# Reading a Nanobody Interface on a Bacterial DUF2249 Domain

The target was a DUF2249 domain-containing protein from bacteria, and the binder was a nanobody, a single antibody domain that binds mainly through three loops, CDR1 to CDR3. Residue numbers simply count along each chain as shown.

Target sequence: MFIDDVVKRRKEMKELNVVSIVPKERHSLIFRTFDELGKGDSFILINDHDPKPLYYQFLHEKEGLFIWEYLEQGPELWRVKITKS

Starting nanobody sequence: QVQLQESGGGLVQAGGSLRLSCAGSGRFSGILLMAWFRQAPGKEREFVSSILWSTSKTVYRDSVKGRFTIARDNAANAVYLQMNSLKPEDTAVYYCAAFDSYSMSTYWGQGTQVTVSS

A model of the two together, with the target as the first chain:
């Protein structure tokens, strides 16, 4: 594996797939992932249904500090780009 | 597993007030927040207000700020929406929602009609 391949992987946006994660652990993992972002950085949340409840939690806890963008809206997978702003 | 029942809707003149209530039953242990949504004829359901279950912190849609107040009943699994200075544009079916923080499931009530005449 060459250094060029490692550099390409460092530029890729982090994906957080929570479908297989036990529900009670999802909340802390998602918020820890967000808190560890630098300003302007993003991750992609992947779920098997609309994570709209999470949007409202971000609205309550991170108002003015995040951007929410749907990238895929089902029916099988939902992808949301969450940016620290 | 969570059931929600709204009440308090009705017909009111513009400038009037109504108080909506949402009574919850069932298992509330995973509920993150409760919210009010509304849907006018021919429009999509839209967010009105929410209250965080643990802290009672509130969020409002801009168009209702200063006119509507969401509050939680500390002794019950209940929320209410005090609606003041009502406008014809507030006419809608109002829905209570409860959001589960772990499963990301949403539970909805059946809705209560609010009609504001000019």
């Amino acid at each position: 594996m060459f250094i060029d391949d490692v550099v390409k992987r460092r530029k890729e946006m982090k994906e957080l797939n929570v479908v297989s994660i036990v529900p009670k652990e999802r909340h802390s993992l998602i918020f820890r992932t967000f808190d560890e972002l630098g300003k302007g950085d993003s991750f992609i949340l992947i779920n098997d249904h609309d994570p709209k409840p999470l949007y409202y939690q971000f609205l309550h806890e991170k108002e003015g500090l995040f951007i929410w963008e749907y990238l895929e809206q089902g029916p099988e997978l939902w992808r949301v780009k969450i940016t620290k702003s | 597993q969570v059931q929600l029942q709204e009440s308090g809707g009705g017909l009111v003149q513009a400038g009037g007030s109504l108080r909506l209530s949402c009574a919850g039953s069932g298992r509330f242990s995973g509920i993150l927040l409760m919210a009010w949504f509304r849907q006018a004829p021919g429009k999509e359901r839209e967010f009105v207000s929410s209250i965080l279950w643990s802290t009672s912190k509130t969020v409002y849609r801009d168009s209702v700020k200063g006119r509507f107040t969401i509050a939680r009943d500390n002794a019950a699994n209940a929320v209410y929406l005090q609606m003041n200075s009502l406008k014809p544009e507030d006419t809608a079916v109002y829905y209570c929602a409860a959001f589960d923080s772990y499963s990301m499931s949403t539970y909805w009530g059946q809705g209560t009609q609010v009609t504001v005449s000019s």

Outcomes here rest on computed predictions about the interface, not on measured affinity, and the structures are models too. Whether any of these designs really binds is unknown.

## The site and the starting contacts

The site on the target was built from two helical stretches and the loop leading into the second. Pro23, Lys24, Arg26 and His27 lay on the first helix; His49, Asp50 and Pro51 formed the loop; and Lys52 through His60 supplied the second helix, with Tyr56 and His60 prominent. It was a mixed surface, with greasy and aromatic patches beside polar and positively charged groups.

In the starting nanobody, CDR1 and CDR2 covered the second helix. Leu33 sat against target Tyr56 and His60, Leu52 and Val59 also met His60, and Ser50 hydrogen-bonded to it. The framework residues Phe37 and Phe47 rested on Tyr56. CDR3 reached the rest: Phe99 met Pro53 and Tyr56, Tyr102 lay over Pro23 and Lys24, the backbone of Ser103 hydrogen-bonded to His49, and Met104 met Pro51. This design was the first "current lead", the one each new substitution was compared with.

## CDR3 over the loop and the second helix

Round 1 tested F99M. Phe99, near the start of CDR3, lay against target Pro53 and Tyr56. Predicted binding was improved, and F99M was carried into the current lead. Met99 kept the same two neighbors, so the contacts don't explain the gain. One inference is that methionine, greasy but more flexible than a phenylalanine ring, settled more easily against the same surface.

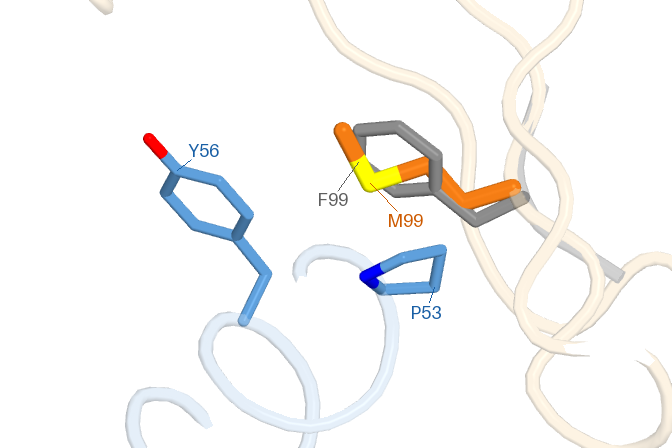
Close-up of F99M beside target Pro53 and Tyr56, with the old side chain in gray, the new one in orange and the target's residues in blue. These views use one predicted model apiece and draw its polar contacts as dashes; the text goes by what most predictions agree on, which may be fewer bonds.

Round 2 moved along the loop to M104L. In the current lead, Met104 made a backbone hydrogen bond to target His49, while its side chain covered His49, Pro51 and Pro53. Predicted binding was essentially unchanged, so methionine stayed. Leu104 kept the backbone hydrogen bond and its place against Pro51, but no longer leaned on His49 or Pro53. Both side chains are greasy and similar in size, which probably made the swap nearly neutral.

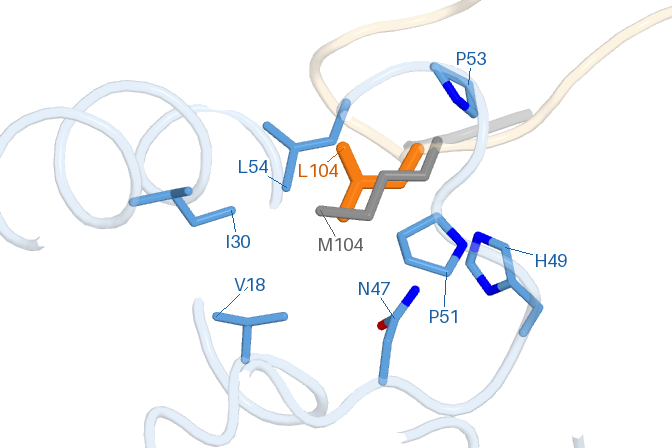
Close-up of M104L with target Val18, Ile30, Asn47, His49, Pro51, Pro53 and Leu54.

Round 3 tried S105Q. Ser105 sat at the edge of the interface, only grazing target His49 and Pro53. The prediction did not move appreciably, and the lead kept its serine. Gln105 grazed the same two residues; its extra length and polar end seem to have found nothing new to hold.

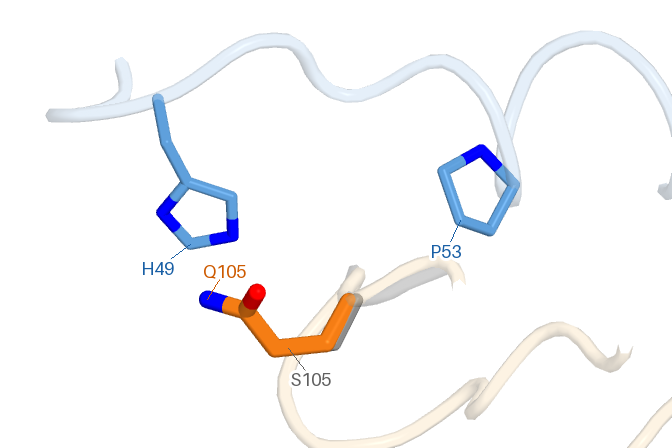
Close-up of S105Q near target His49 and Pro53.

## CDR1 and CDR2 over the second helix

Round 4 turned to CDR1 with L33A. Leu33 was pressed against target Tyr56, near the middle of the site. Predicted binding was far weaker, and the substitution was dropped. The model no longer placed the nanobody reliably on the target, so there were no new contacts to interpret. Alanine is greasy too but much smaller, and it likely left Tyr56 poorly covered.

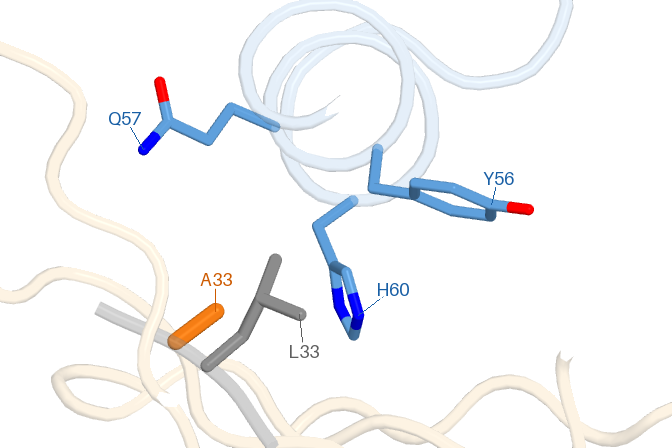
Close-up of L33A with target Tyr56, Gln57 and His60.

Round 5 examined S50K in CDR2. Ser50 was a small polar residue that both touched target His60 and hydrogen-bonded to it. Here, too, predicted binding was much reduced, and Ser50 was retained. Again the modelling gave no dependable placement. A plausible reason is that lysine, long and positively charged, was too large for a spot that had held a small side chain close to His60.

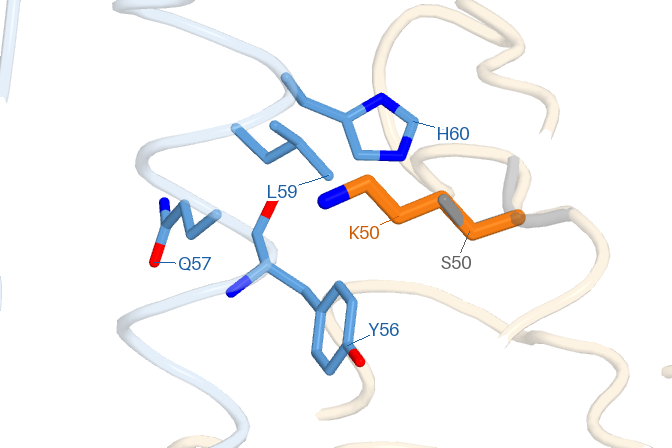
Close-up of S50K, the variant laid onto the earlier design's pose, with target Tyr56, Gln57, Leu59 and His60.

## The middle of CDR3

Round 6 changed two residues together, S103F and S105T. Ser103 gave a backbone hydrogen bond to target His49, and Ser105 still only skimmed His49 and Pro53. Predicted binding was about the same, so neither substitution was kept. Phe103 preserved the backbone hydrogen bond and added contact with Pro23, while Thr105 touched no more than serine had. Nearby, Met104 gained Val18 and Leu54 but gave up His49. Perhaps the new greasy contact was offset by that rearrangement; with two substitutions made at once, their separate effects can't be told apart.

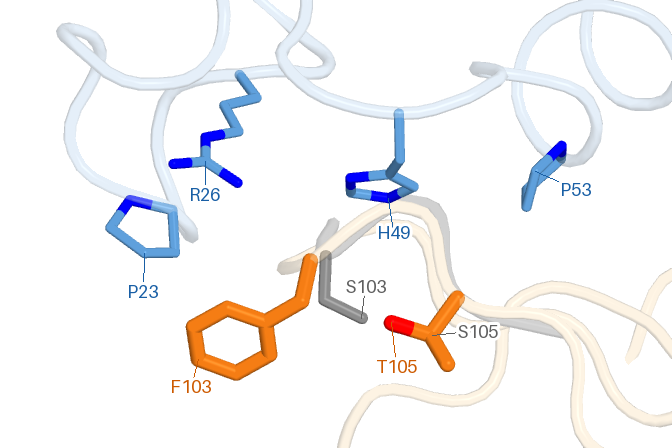
Close-up of S103F and S105T with target Pro23, Arg26, His49 and Pro53.

Round 7 tested S101Q. Ser101 came close to target Gln57 without making much of it. Predicted binding was unchanged, and serine remained. Gln101 pointed instead toward His27 on the first helix, but its contact there was just as slight, which may be why the extra length brought no benefit.

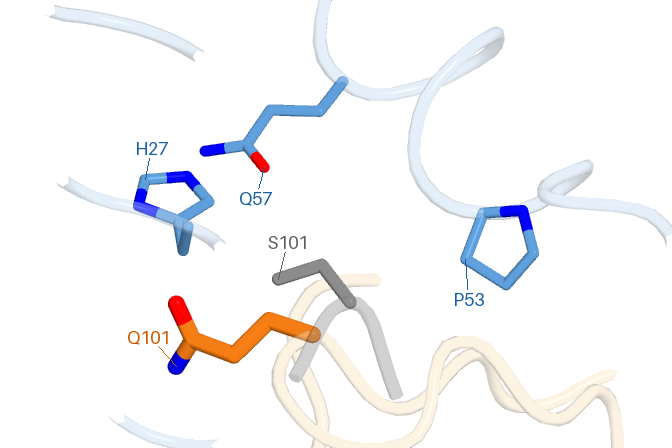
Close-up of S101Q with target His27, Pro53 and Gln57.

## Position 33 in CDR1

Round 8 returned to position 33 with a larger side chain, L33F. The current lead's Leu33 still rested on target Tyr56. Predicted binding was weaker, and leucine was kept. Yet Phe33 touched more of the target, reaching Pro53 and Gln57 as well as Tyr56, while Ser101 gained contact with Gln57 and Met104 with Asn47. A longer list of contacts is therefore no guarantee of a better prediction. The bulky ring may have forced its neighbors to shift, though the contacts alone don't prove it.

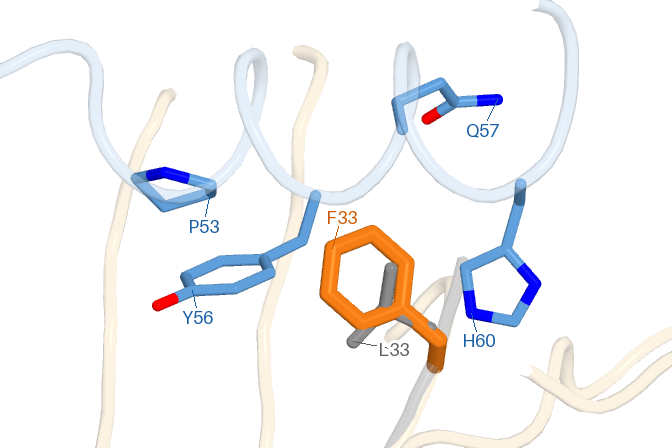
Close-up of L33F with target Pro53, Tyr56, Gln57 and His60.

Round 9 placed a proline there, L33P, again replacing the leucine that covered Tyr56. The result was a reduction in predicted binding, and the lead stood. Pro33 met both Tyr56 and Gln57, and Lys57 of the nanobody gained contact with target His60 and a salt bridge to Glu63. Even an added pairing of opposite charges did not make up for losing leucine. Proline's rigid ring probably fills this space differently from leucine's flexible side chain.

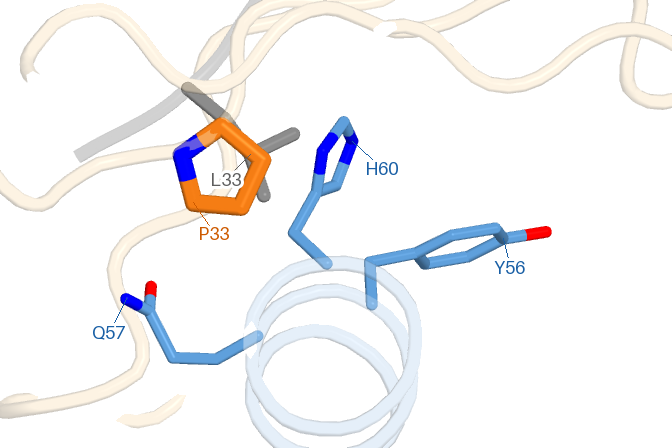
Close-up of L33P with target Tyr56, Gln57 and His60.

## CDR3 between the two helices

Round 10 revisited position 101 with S101K. As before, Ser101 was only a marginal neighbor of target Gln57. This time predicted binding was stronger, and S101K joined F99M in the current lead. Lys101 lay firmly against His27, where glutamine had made only slight contact. The likely advantage is lysine's longer side chain, whose greasy stretch can cover a neighboring residue.

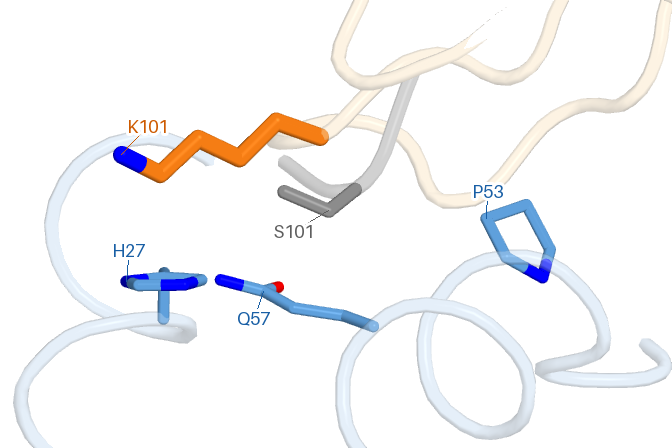
Close-up of S101K with target His27, Pro53 and Gln57.

Round 11 repeated M104L, now alongside Lys101. Met104 supplied its backbone hydrogen bond to target His49 and covered Pro51 and Pro53. Once more there was no real change in the prediction, and methionine stayed. Leu104 held the hydrogen bond and touched His49 and Leu54 in addition to the two prolines. Since leucine made fewer contacts in the earlier round and more in this one, with the same outcome, the simplest inference is that the two greasy side chains are close to interchangeable here.

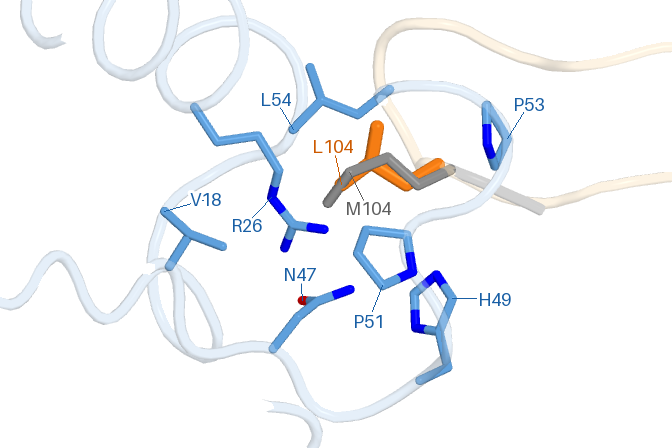
Close-up of M104L with target Val18, Arg26, Asn47, His49, Pro51, Pro53 and Leu54.

Round 12 repeated S105Q against the same new background. Ser105 still made only passing contact with target His49 and Pro53. Predicted binding was improved, and S105Q was added to the lead. Gln105 itself touched no more than serine had. The differences were in its neighbors: Tyr102 now met His27, and Met104 met Leu54. The benefit may have been indirect, through a small resettling of CDR3, and it appeared only once Lys101 was present.

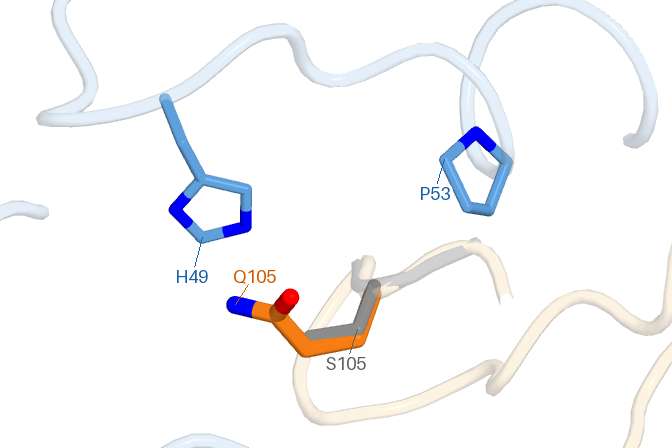
Close-up of S105Q with target His49 and Pro53.

Round 13 combined S103L and M104I. Ser103 contributed its backbone hydrogen bond to target His49; Met104 made another and covered Pro51, Pro53 and Leu54. Predicted binding was far weaker, and both substitutions were discarded. Leu103 kept its hydrogen bond and reached Val18, Pro53 and Leu54, but Ile104 lost its own and moved to Pro23. Tyr102 gained a backbone hydrogen bond to Arg26, yet Lys101 and Tyr102 both left His27, and Met99 left Lys52. The loop appears to have shifted as a whole, and the pair can't show which substitution was responsible.

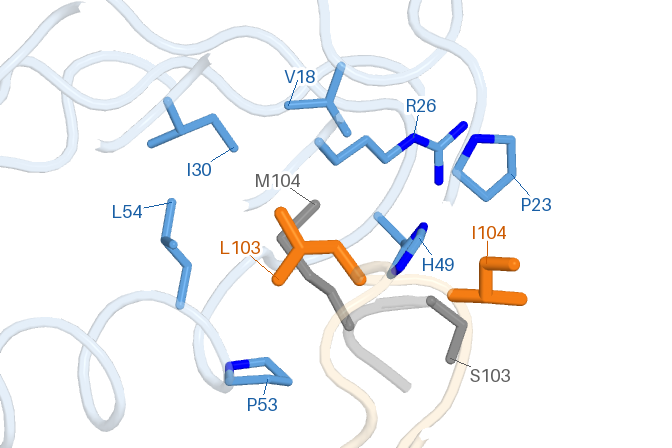
Close-up of S103L and M104I with target Val18, Pro23, Arg26, Ile30, His49, Pro53 and Leu54.

Round 14 tested position 104 alone, with M104V. The methionine had the same role as in the previous round: a backbone hydrogen bond to target His49 and cover for Pro51, Pro53 and Leu54. Predicted binding was greatly reduced, and Met104 was kept. No reliable placement emerged from the model. Valine is greasy but shorter than methionine or leucine, so it probably could not fill the same space.

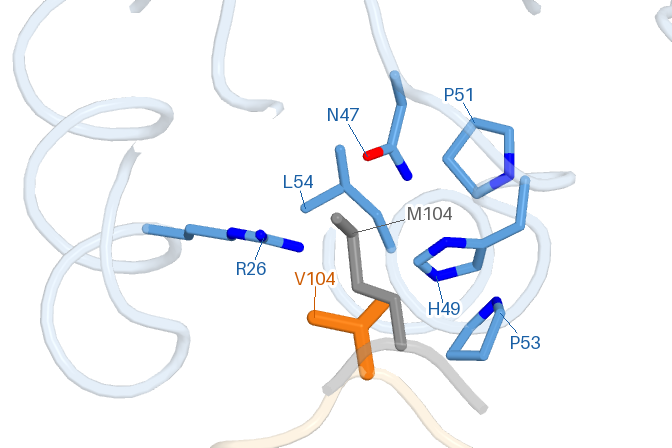
Close-up of M104V with target Arg26, Asn47, His49, Pro51, Pro53 and Leu54.

## CDR2 and the CDR3 backbone

Round 15 paired K57G in CDR2 with S103T in CDR3. By this stage Lys57 only brushed target His60, while Ser103 still offered its backbone hydrogen bond to His49. Predicted binding was stronger, and both substitutions entered the current lead. Gly57 brushed His60 as lysine had, and Thr103 kept the backbone hydrogen bond. The contacts therefore don't explain the gain, and because the two changes came together, neither can be given the credit.

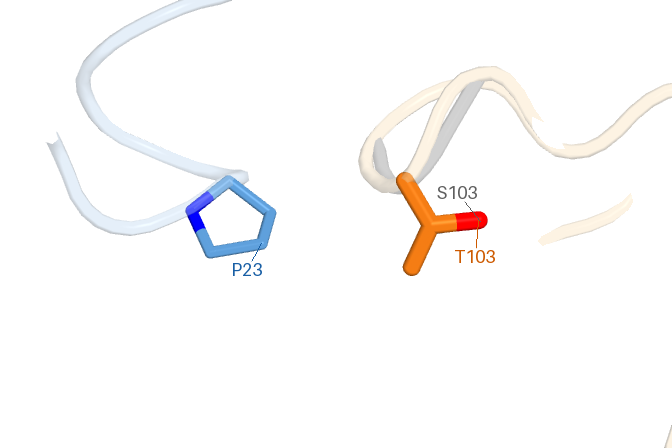
Close-up of S103T, made together with K57G, with target Pro23.

Round 16 tried T58V, a swap of similar size that trades a polar group for a greasy one. Thr58 stood at the margin of target His60. Predicted binding was unchanged, and threonine remained. Val58 stayed at that margin, while Ser50 gained contact with His60 and Thr103 with Pro23. A residue so lightly involved probably has little influence either way.

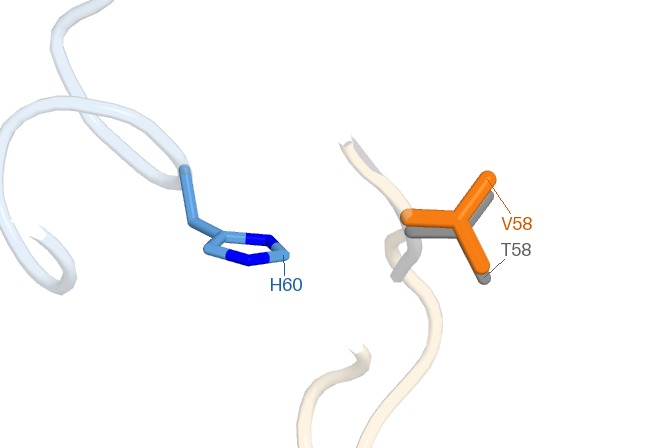
Close-up of T58V with target His60.

## The overall best design

The best design was the lead from Round 15, carrying F99M, S101K, S105Q, K57G and S103T. Its predicted binding was far stronger than that of the starting nanobody.

Final nanobody sequence: QVQLQESGGGLVQAGGSLRLSCAGSGRFSGILLMAWFRQAPGKEREFVSSILWSTSGTVYRDSVKGRFTIARDNAANAVYLQMNSLKPEDTAVYYCAAMDKYTMQTYWGQGTQVTVSS

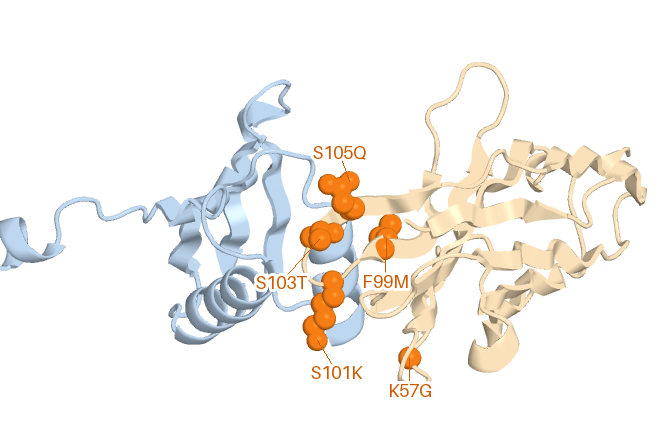
The whole final complex, with the target in pale blue, the binder in pale orange and the side chains that differ from the start as orange spheres.

## What this target wants from a binder

The predictions favor a greasy center over target Tyr56, flanked by precise polar contacts. At position 33, leucine was preferred over alanine, phenylalanine and proline, so the need is for a flexible, greasy side chain of middling size. Phe37 and Phe47 also cover Tyr56, while Leu52 and Val59 lie against His60; these were never varied, so keeping them is the cautious choice. Position 50 suits a small polar residue that can hydrogen-bond to His60, and the one long, charged replacement tried there fared very badly.

In CDR3, methionine was favored over phenylalanine at position 99, against Pro53 and Tyr56. Position 101 rewarded lysine, which covered His27, but not glutamine, which hardly reached it. Tyr102 spans Pro23, Lys24 and His27 in the final model and was not tested. Position 104 calls for a long, greasy side chain over Pro51 and Pro53: methionine and leucine were near equals, valine was strongly disfavored, and isoleucine failed only in company with S103L. The backbone hydrogen bonds from positions 103 and 104 to His49 are worth preserving, although Leu103 kept its own in a much weaker design.

Other lessons are less certain. Glutamine at position 105 helped only after Lys101 was in place, and the gain from K57G with S103T can't be divided between them. What the predictions advise against is shrinking the greasy contacts at 33 and 104, crowding position 50, or judging a substitution by how many residues it touches.